Reading the interface of a nanobody against a MoaD family protein

An aspartate, set between an arginine and a glycine, puts a negative charge on one loop of our target, a MoaD family protein from Acetomicrobium. Nearby loops and helices offer leucines, isoleucines and valines.

Target sequence: MIVRFYASLRDVTGTKEARIAGCKTVGELLKRMCDKYGKAFEDLLLRDGSLIVGVMVLVNGTHIAHLQGLDTPLSDDCVVDVFPPVAGG

Starting nanobody: QVQLVESGGGLVQAGDSLRLACAASGITSSIDLMGWFRQAPGKEREYIARIAKLFDATYYADSVKGRYTISRDNAKNTAYLQMNSLKPEDTANYYCAATGFLISGRREEDFAYWGQGTQVTVSS

In silico complex, binder last:
Amino acid sequence: MIVRFYASLRDVTGTKEARIAGCKTVGELLKRMCDKYGKAFEDLLLRDGSLIVGVMVLVNGTHIAHLQGLDTPLSDDCVVDVFPPVAGG
Amino acid sequence: QVQLVESGGGLVQAGDSLRLACAASGITSSIDLMGWFRQAPGKEREYIARIAKLFDATYYADSVKGRYTISRDNAKNTAYLQMNSLKPEDTANYYCAATGFLISGRREEDFAYWGQGTQVTVSS
């Protein structure tokens, strides 16, 4: 799938997008990206093992809160957009 | 909707162990956090443990650290609370609670779903 990064995530990944394969769910994708991009990436998205309030993850334009959350199924033709929280919170 | 059902409570002696289970049903894909609270008679409800779905990250209150262990089985949508070295002070009604992702889960008010509780009584 294509994962697109926004705001400060572009700085910590060094890119606007990446191709990532073999993740069956949003939860697996998040784990894979934290492994790939390291602690700085993780700290922008997670606190105490959970997504920070204000993080957005869209699968084909739909927020995972309106899908199956971390269990939302992914395929190699999905487009995933990841936004860190804005200031405050 | 999510429903939570606790089990495993009972009467035990000081020093014993007990394992609580919390089974979630309904739209369980929306759950990120599962936690345990307890309320002793005449006291405020205490937030004692929580486990997150991603990385199984845990939290424990100081009152139970080292004695209680939270775990979860995501395939069964069930959280467990292993309670060791029980003391009479641990006597309380134990509540399972759950909430979705993008919630901090640091306060009682963050939890959207609650079980009816299971009583744990520890005699001296």
């Amino acid at each position: 799938m294509i994962v697109r990064f926004y705001a400060s995530l572009r700085d910590v990944t060094g890119t606007k997008e990446a191709r990532i394969a073999g993740c069956k769910t949003v939860g697996e994708l998040l784990k894979r990206m934290c492994d790939k991009y390291g602690k700085a990436f993780e700290d922008l998205l997670l606190r105490d093992g959970s997504l920070i309030v204000g993080v957005m993850v869209l699968v084909n334009g739909t927020h995972i809160a309106h899908l199956q959350g971390l269990d939302t199924p992914l395929s190699d033709d999905c487009v995933v957009d990841v936004f860190p929280p804005v200031a405050g919170g | 909707q999510v429903q939570l059902v606790e089990s495993g409570g009972g009467l035990v002696q000081a020093g014993d162990s007990l394992r609580l289970a919390c089974a979630a049903s309904g739209i369980t894909s929306s759950i990120d956090l599962m936690g345990w609270f307890r309320q002793a008679p005449g006291k405020e409800r205490e937030y004692i443990a929580r486990i997150a779905k991603l990385f199984d990250a845990t939290y424990y209150a100081d009152s139970v650290k080292g004695r209680y262990t939270i775990s979860r089985d995501n395939a069964k949508n069930t959280a467990y609370l292993q309670m060791n070295s029980l003391k009479p002070e641990d006597t309380a009604n134990y509540y399972c609670a759950a909430t979705g992702f993008l919630i901090s889960g640091r306060r009682e008010e963050d939890f959207a779903y609650w079980g009816q509780g299971t009583q744990v009584t520890v005699s001296s």

Structures and outcomes here are computed, so every effect on binding is an informed guess rather than a measurement. Numbering is sequential along each chain, without an antibody scheme. Each step makes replacements in the template, the best nanobody so far, and is compared with it.

Would Arg106Tyr be a step backward? Yes, predicted binding worsens. This CDR3 arginine forms a salt bridge with target Asp48, though it lies near the like charge of target Arg47. The variant has no reliable pose, perhaps because neutral tyrosine gives up that bridge.

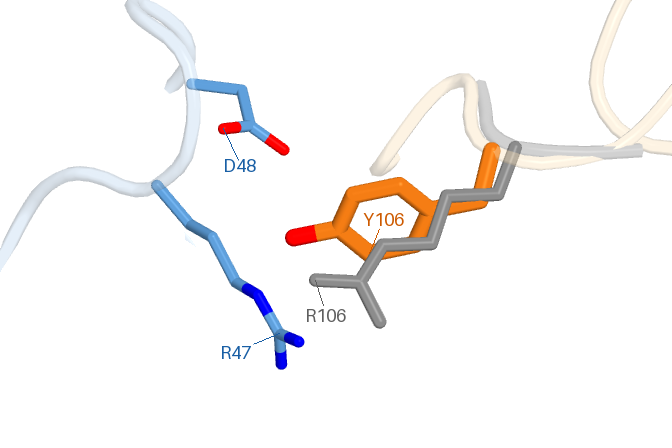
Arg106Tyr beside target Arg47 and Asp48, with the old side chain gray, the new one orange and target residues blue. Here and below, any dashes link polar atoms that lie close in one sampled model; the description keeps to bonds found in a majority of the models.

Is Phe55Tyr + Arg106Ser a gain or a loss? A loss, by prediction. CDR2's Phe55 rests against target Lys31 and Leu46. The pair adds a hydroxyl there and removes the Arg106 salt bridge; either could explain the uncertain placement.

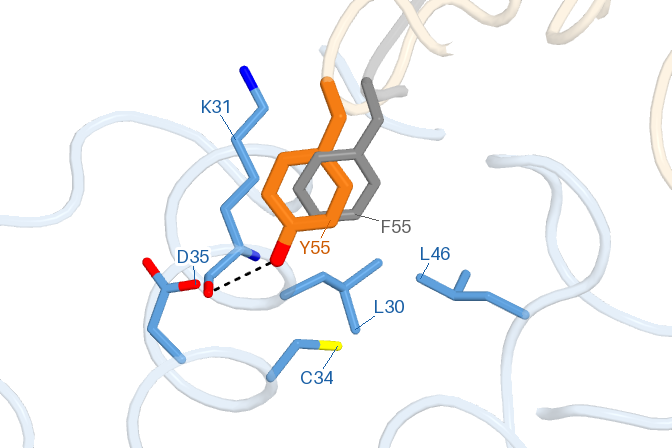
Phe55Tyr near target Leu30, Lys31 and Leu46.

What does Leu54His + Leu102Tyr do to binding strength? Predicted strength increases greatly. In CDR2, Leu54 lay against target Gly27, Leu30, Lys31 and Leu46; histidine touches Gly27 and Leu70 and hydrogen-bonds to Asp71. In CDR3, Leu102 touched target Leu51 and Val55; tyrosine spreads over Leu51, Ile52 and Val53, hydrogen-bonds to His63 and the Val55 backbone, and adds backbone bonds with Ser50 and Leu51. A ring with a polar tip plausibly suits this mixed surface, though the credit is shared. This becomes the template.

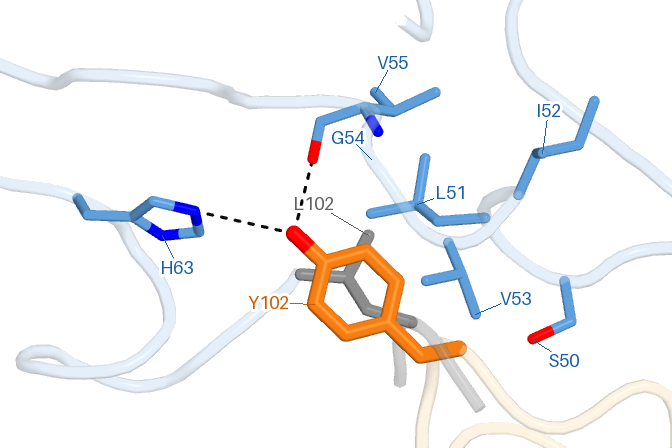
Leu102Tyr with target Leu51, Ile52, Val53, Val55 and His63.

Is Asp32Tyr + His54Ile worth it? Probably not; binding is predicted to fall sharply. CDR1's Asp32, against target Leu70, gives way to a bulky ring, while isoleucine cannot make the histidine's bond to target Asp71. No dependable complex emerges to separate these effects.

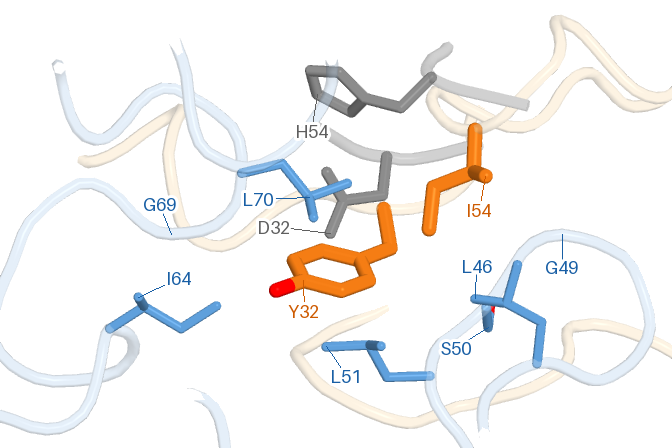
His54Ile and Asp32Tyr near target Gly49, Leu51 and Leu70.

True or false: does Arg50His + Lys53Pro + Phe55Ile + Ile103Val strengthen binding? False; predicted binding is far weaker, with no settled pose. CDR2's Arg50 and Lys53 form salt bridges with target Asp48 and Asp71, which the new residues are ill suited to keep. The Phe55 ring also leaves target Leu30, Leu46 and Leu70, and Ile103, whose backbone bonds to target Ser50, shrinks.

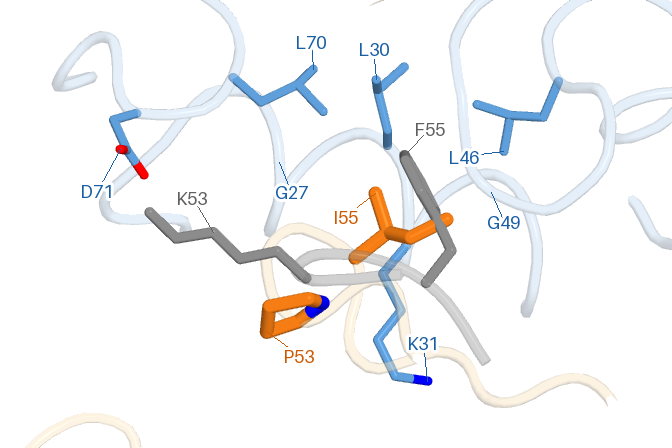
Phe55Ile and Lys53Pro near target Leu30, Leu46, Leu70 and Asp71.

Would Leu33Val + Thr99Arg + Ile103Ala + Arg106Pro set the binder back? No, the prediction moves forward. In CDR3, Thr99 had no lasting contact, whereas arginine forms a salt bridge with target Asp48 and hydrogen-bonds to its backbone and to Ser50. Binder Tyr47 and Arg50 gain bonds to Asp48 too. Ala103 pairs its backbone with target Leu51 and Val53, as Tyr102 loses its bonds through its own backbone. Val33 and Pro106 only graze the target.

Arg99 may take over Arg106's job without the repulsion from target Arg47, which would explain why that arginine can now go. All four replacements enter the template.

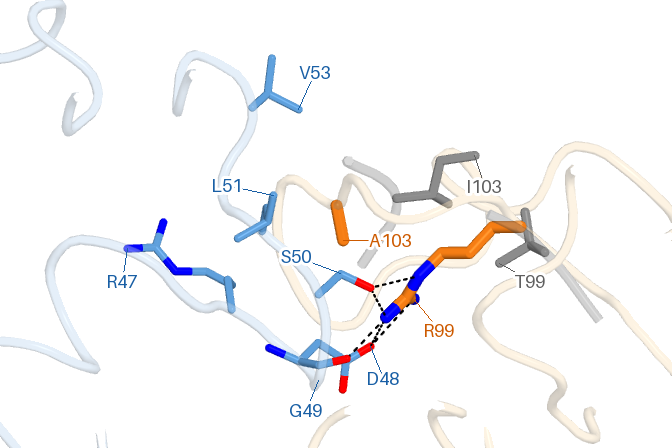
Ile103Ala and Thr99Arg with target Asp48, Ser50, Leu51 and Val53.

Would you call His54Gly a gain or a loss? Seemingly a gain in computed binding. Glycine gives up the bond to target Asp71 and merely brushes the surface, and Tyr102 loses its bond to target His63. However, Phe55 gains contact with target Gly27 and Ser50, and Ala103 with target Arg47. Removing the side chain may let CDR2 settle more closely. Gly54 joins the template.

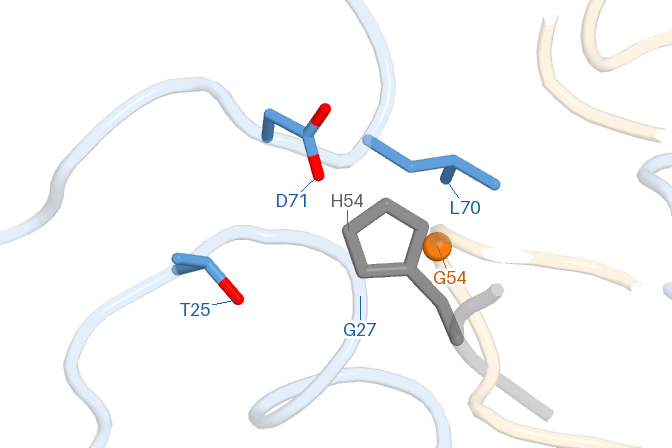
His54Gly near target Gly27, Leu70 and Asp71.

What is the impact of Asp32Gln + Ala103Met? Predicted binding drops steeply, and the pose becomes uncertain. Asp32 hardly reaches the target, but Ala103 lies against target Arg47, its backbone paired with Leu51 and Val53. Methionine may crowd that pairing, although glutamine could contribute.

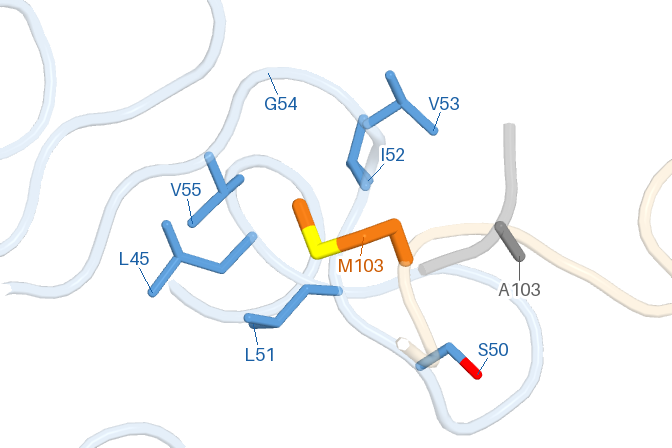
Ala103Met laid onto the template's pose, near target Ser50, Leu51 and Val53.

How about Gly54Ser + Tyr59Pro + Phe101Pro + Tyr102Phe? Probably not worthwhile; a large fall in binding is expected. Gly54 and Tyr59 make only glancing contact, but CDR3's Phe101 covers target Leu51, Ile64, Ala65, Gly69 and Leu70 and bonds to the Leu51 backbone. Proline lacks both the aromatic ring and an amide hydrogen, and Phe102 lacks the hydroxyl for target Val55. No convincing pose is found.

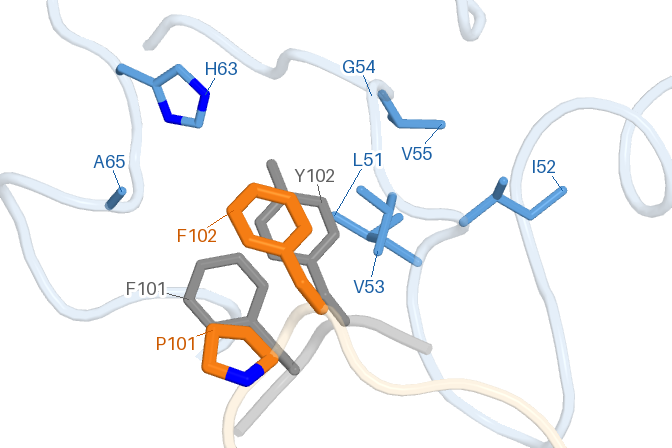
Tyr102Phe and Phe101Pro laid onto the template's pose, near target Leu51, Val55 and Ala65.

Is it true that Phe55Tyr + Tyr59Leu + Ala103Phe + Ser104Gly improves binding? No, modelled binding is much weaker. A hydroxyl enters the leucine-rich target patch around Phe55, a ring replaces little Ala103, and Ser104 loses its side chain beside target Val53. Without a trustworthy pose, the cause stays open.

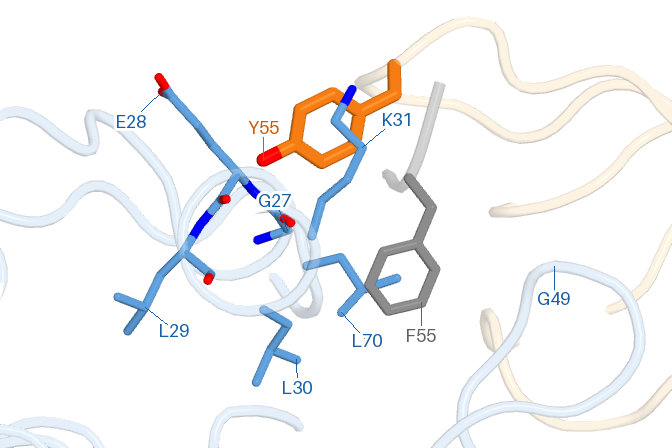
Phe55Tyr laid onto the template's pose, near target Gly27, Leu30 and Leu70.

Would Tyr59Leu + Ser104Ala be a step backward? Yes, a long one in the prediction. Tyr59 just skims target Asp48, while Ser104 touches target Val53 and has a backbone hydrogen bond with Arg47. These modest contacts do not readily explain why the binder no longer finds a clear position.

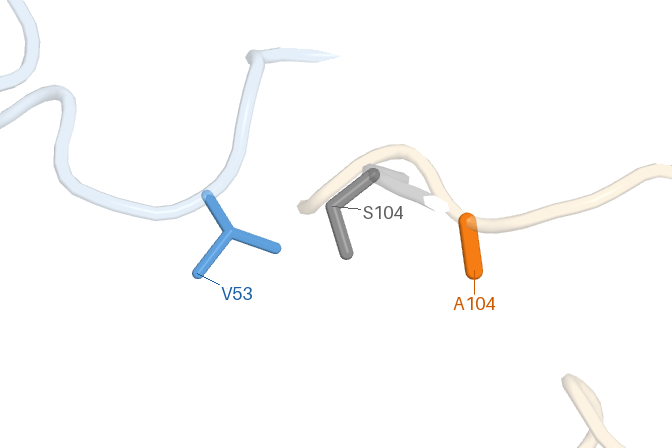
Ser104Ala beside target Val53.

Is Ala52Asn a gain or a loss? Apparently a loss in predicted binding. CDR2's Ala52 sits against target Gly49, and asparagine gains a hydrogen bond to that backbone. Yet Phe55 loses contact with target Gly49, Ser50 and Leu51. The larger side chain seems to buy one bond at its neighbour's expense.

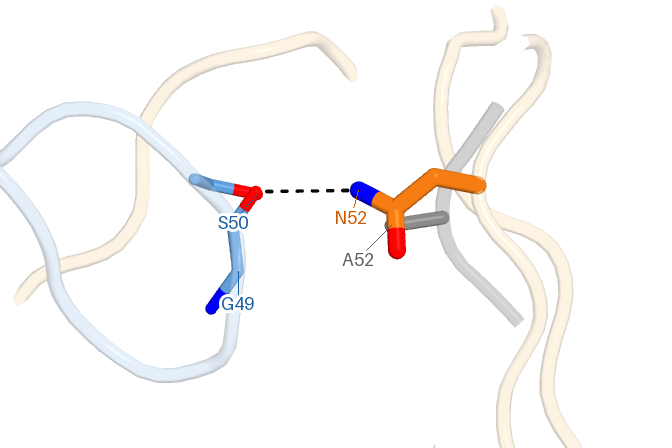
Ala52Asn beside target Gly49 and Ser50.

How does Arg99Tyr affect binding strength? Computed strength decreases greatly, leaving no reliable pose. Arginine supplies a salt bridge to target Asp48 and hydrogen bonds to its backbone and Ser50. Tyrosine has neither the charge nor the multiple donors, and this lone replacement suggests the template depends on them.

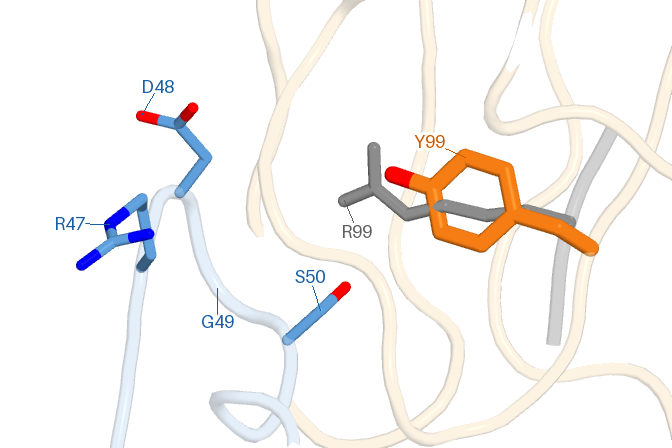
Arg99Tyr near target Arg47, Asp48 and Ser50.

Is Val33Asn + Gly54Leu + Arg99Thr + Tyr102Leu worth making? Probably not; predicted binding falls heavily and the placement is unresolved. Val33 has little contact to lose. The other three restore starting residues, undoing the Arg99 bridge to target Asp48, the Tyr102 bond to target Val55 and the space at binder position 54, now without Arg106 to compensate.

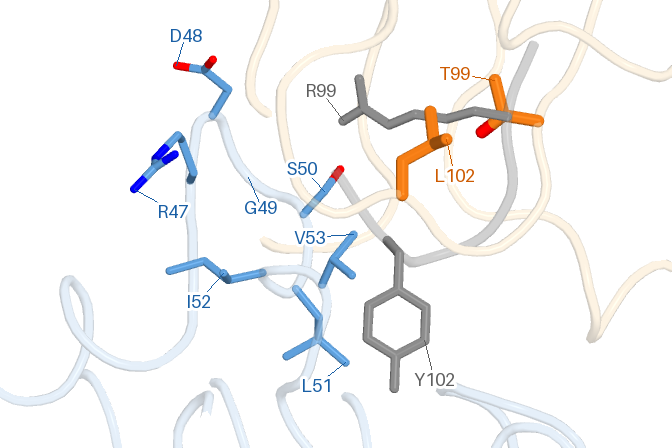
Tyr102Leu and Arg99Thr near target Asp48, Ser50, Leu51 and Val53.

True or false: does Asp32Ser + Arg50Gln + Asp56Gly + Phe101Tyr tighten binding? False; it is predicted to be far weaker. Both binder aspartates are peripheral, but Gln50 cannot keep the salt bridge to target Asp48, and Tyr101 brings a hydroxyl to the greasy surface around target Ile64. Either might account for the lack of a credible pose.

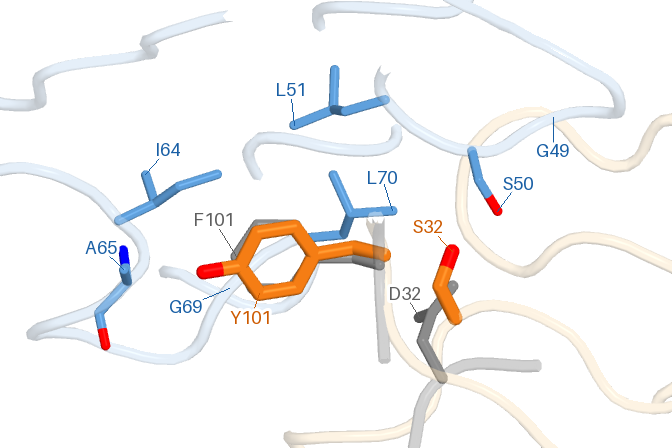
Phe101Tyr and Asp32Ser near target Leu51, Ile64, Ala65 and Leu70.

Would Phe55Asn set the design back? Yes, predicted binding worsens markedly. The ring nestles among target Leu30, Leu46, Leu51 and Leu70, whereas small, polar asparagine only brushes Gly27, Lys31 and Gly49. Ala103 also loses its contact with target Arg47 and its bond to Val53, suggesting that this CDR2 ring helps seat CDR3.

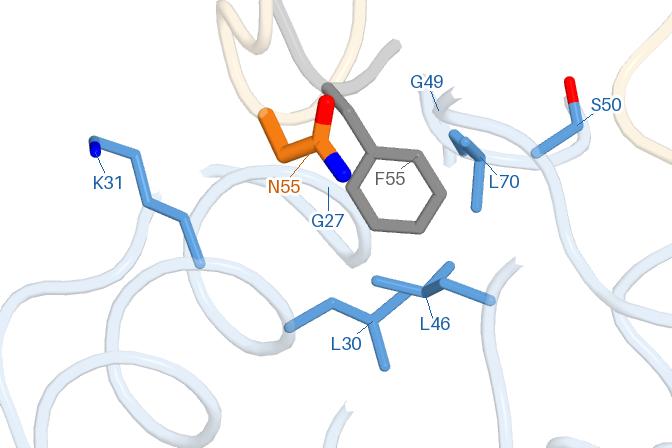
Phe55Asn with target Gly27, Leu30, Leu46 and Leu70.

Would you count Tyr102Phe + Ala103Thr as a gain or a loss? A large predicted loss. Phe102 still touches target Leu51 and Val53, but loses Ile52 and the bond to the Val55 backbone. Thr103 keeps the backbone pairing and adds contact with target Ser50, while Ser104 loses its bond to target Arg47. The missing hydroxyl is a likely cause, though the branched threonine may also matter.

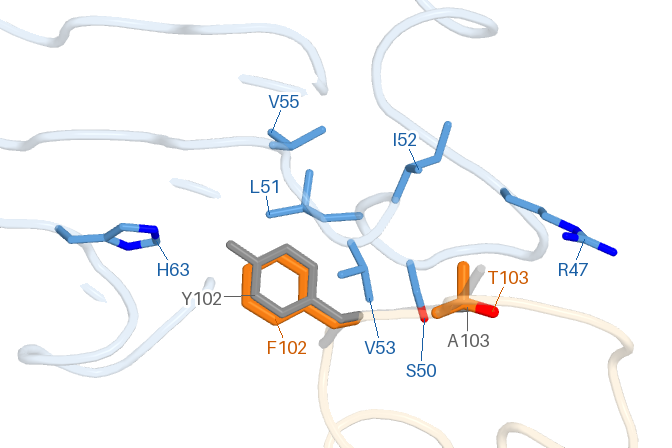
Tyr102Phe and Ala103Thr with target Arg47, Leu51, Val53 and Val55.

The best design overall carries Leu33Val + Leu54Gly + Thr99Arg + Leu102Tyr + Ile103Ala + Arg106Pro. It is predicted to bind far better than the start, with a confidently modelled interface.

Final nanobody: QVQLVESGGGLVQAGDSLRLACAASGITSSIDVMGWFRQAPGKEREYIARIAKGFDATYYADSVKGRYTISRDNAKNTAYLQMNSLKPEDTANYYCAARGFYASGPREEDFAYWGQGTQVTVSS

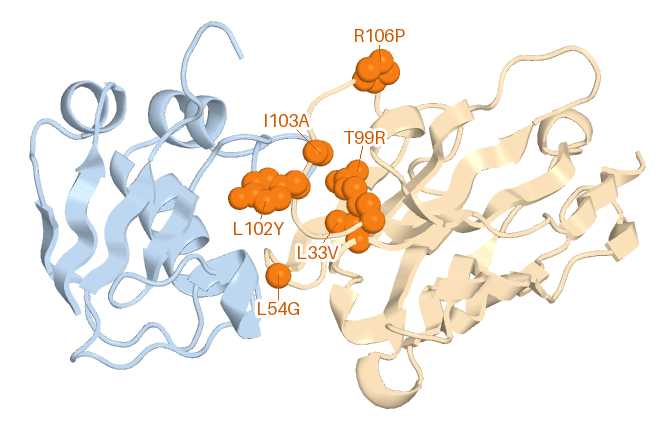
The final complex, with the target pale blue, the binder pale orange and side chains that differ from the start as orange spheres.

So what does this target want? The predictions favor surrounding its Asp48 with positive charge and hydrogen-bond donors, from binder Arg99, Arg50 and framework Tyr47, while binder Lys53 pairs with its Asp71. They favor phenylalanine at binder position 55 for the target's leucine patch and at 101 for the surface around its Ile64 and Leu70. They also favor binder Tyr102 reaching the target's Val55 backbone, and binder residues 101, 103 and 104 making backbone bonds with target Leu51, Val53 and Arg47.

Small residues are favored at binder positions 52, 54 and 103. The predictions argue against a neutral residue in place of Arg99, a small polar one at 55, and extra bulk at 52, even when it adds a hydrogen bond. They also discourage removing the Tyr102 hydroxyl, enlarging Ala103 or changing Ser104, though that evidence comes only from combined replacements.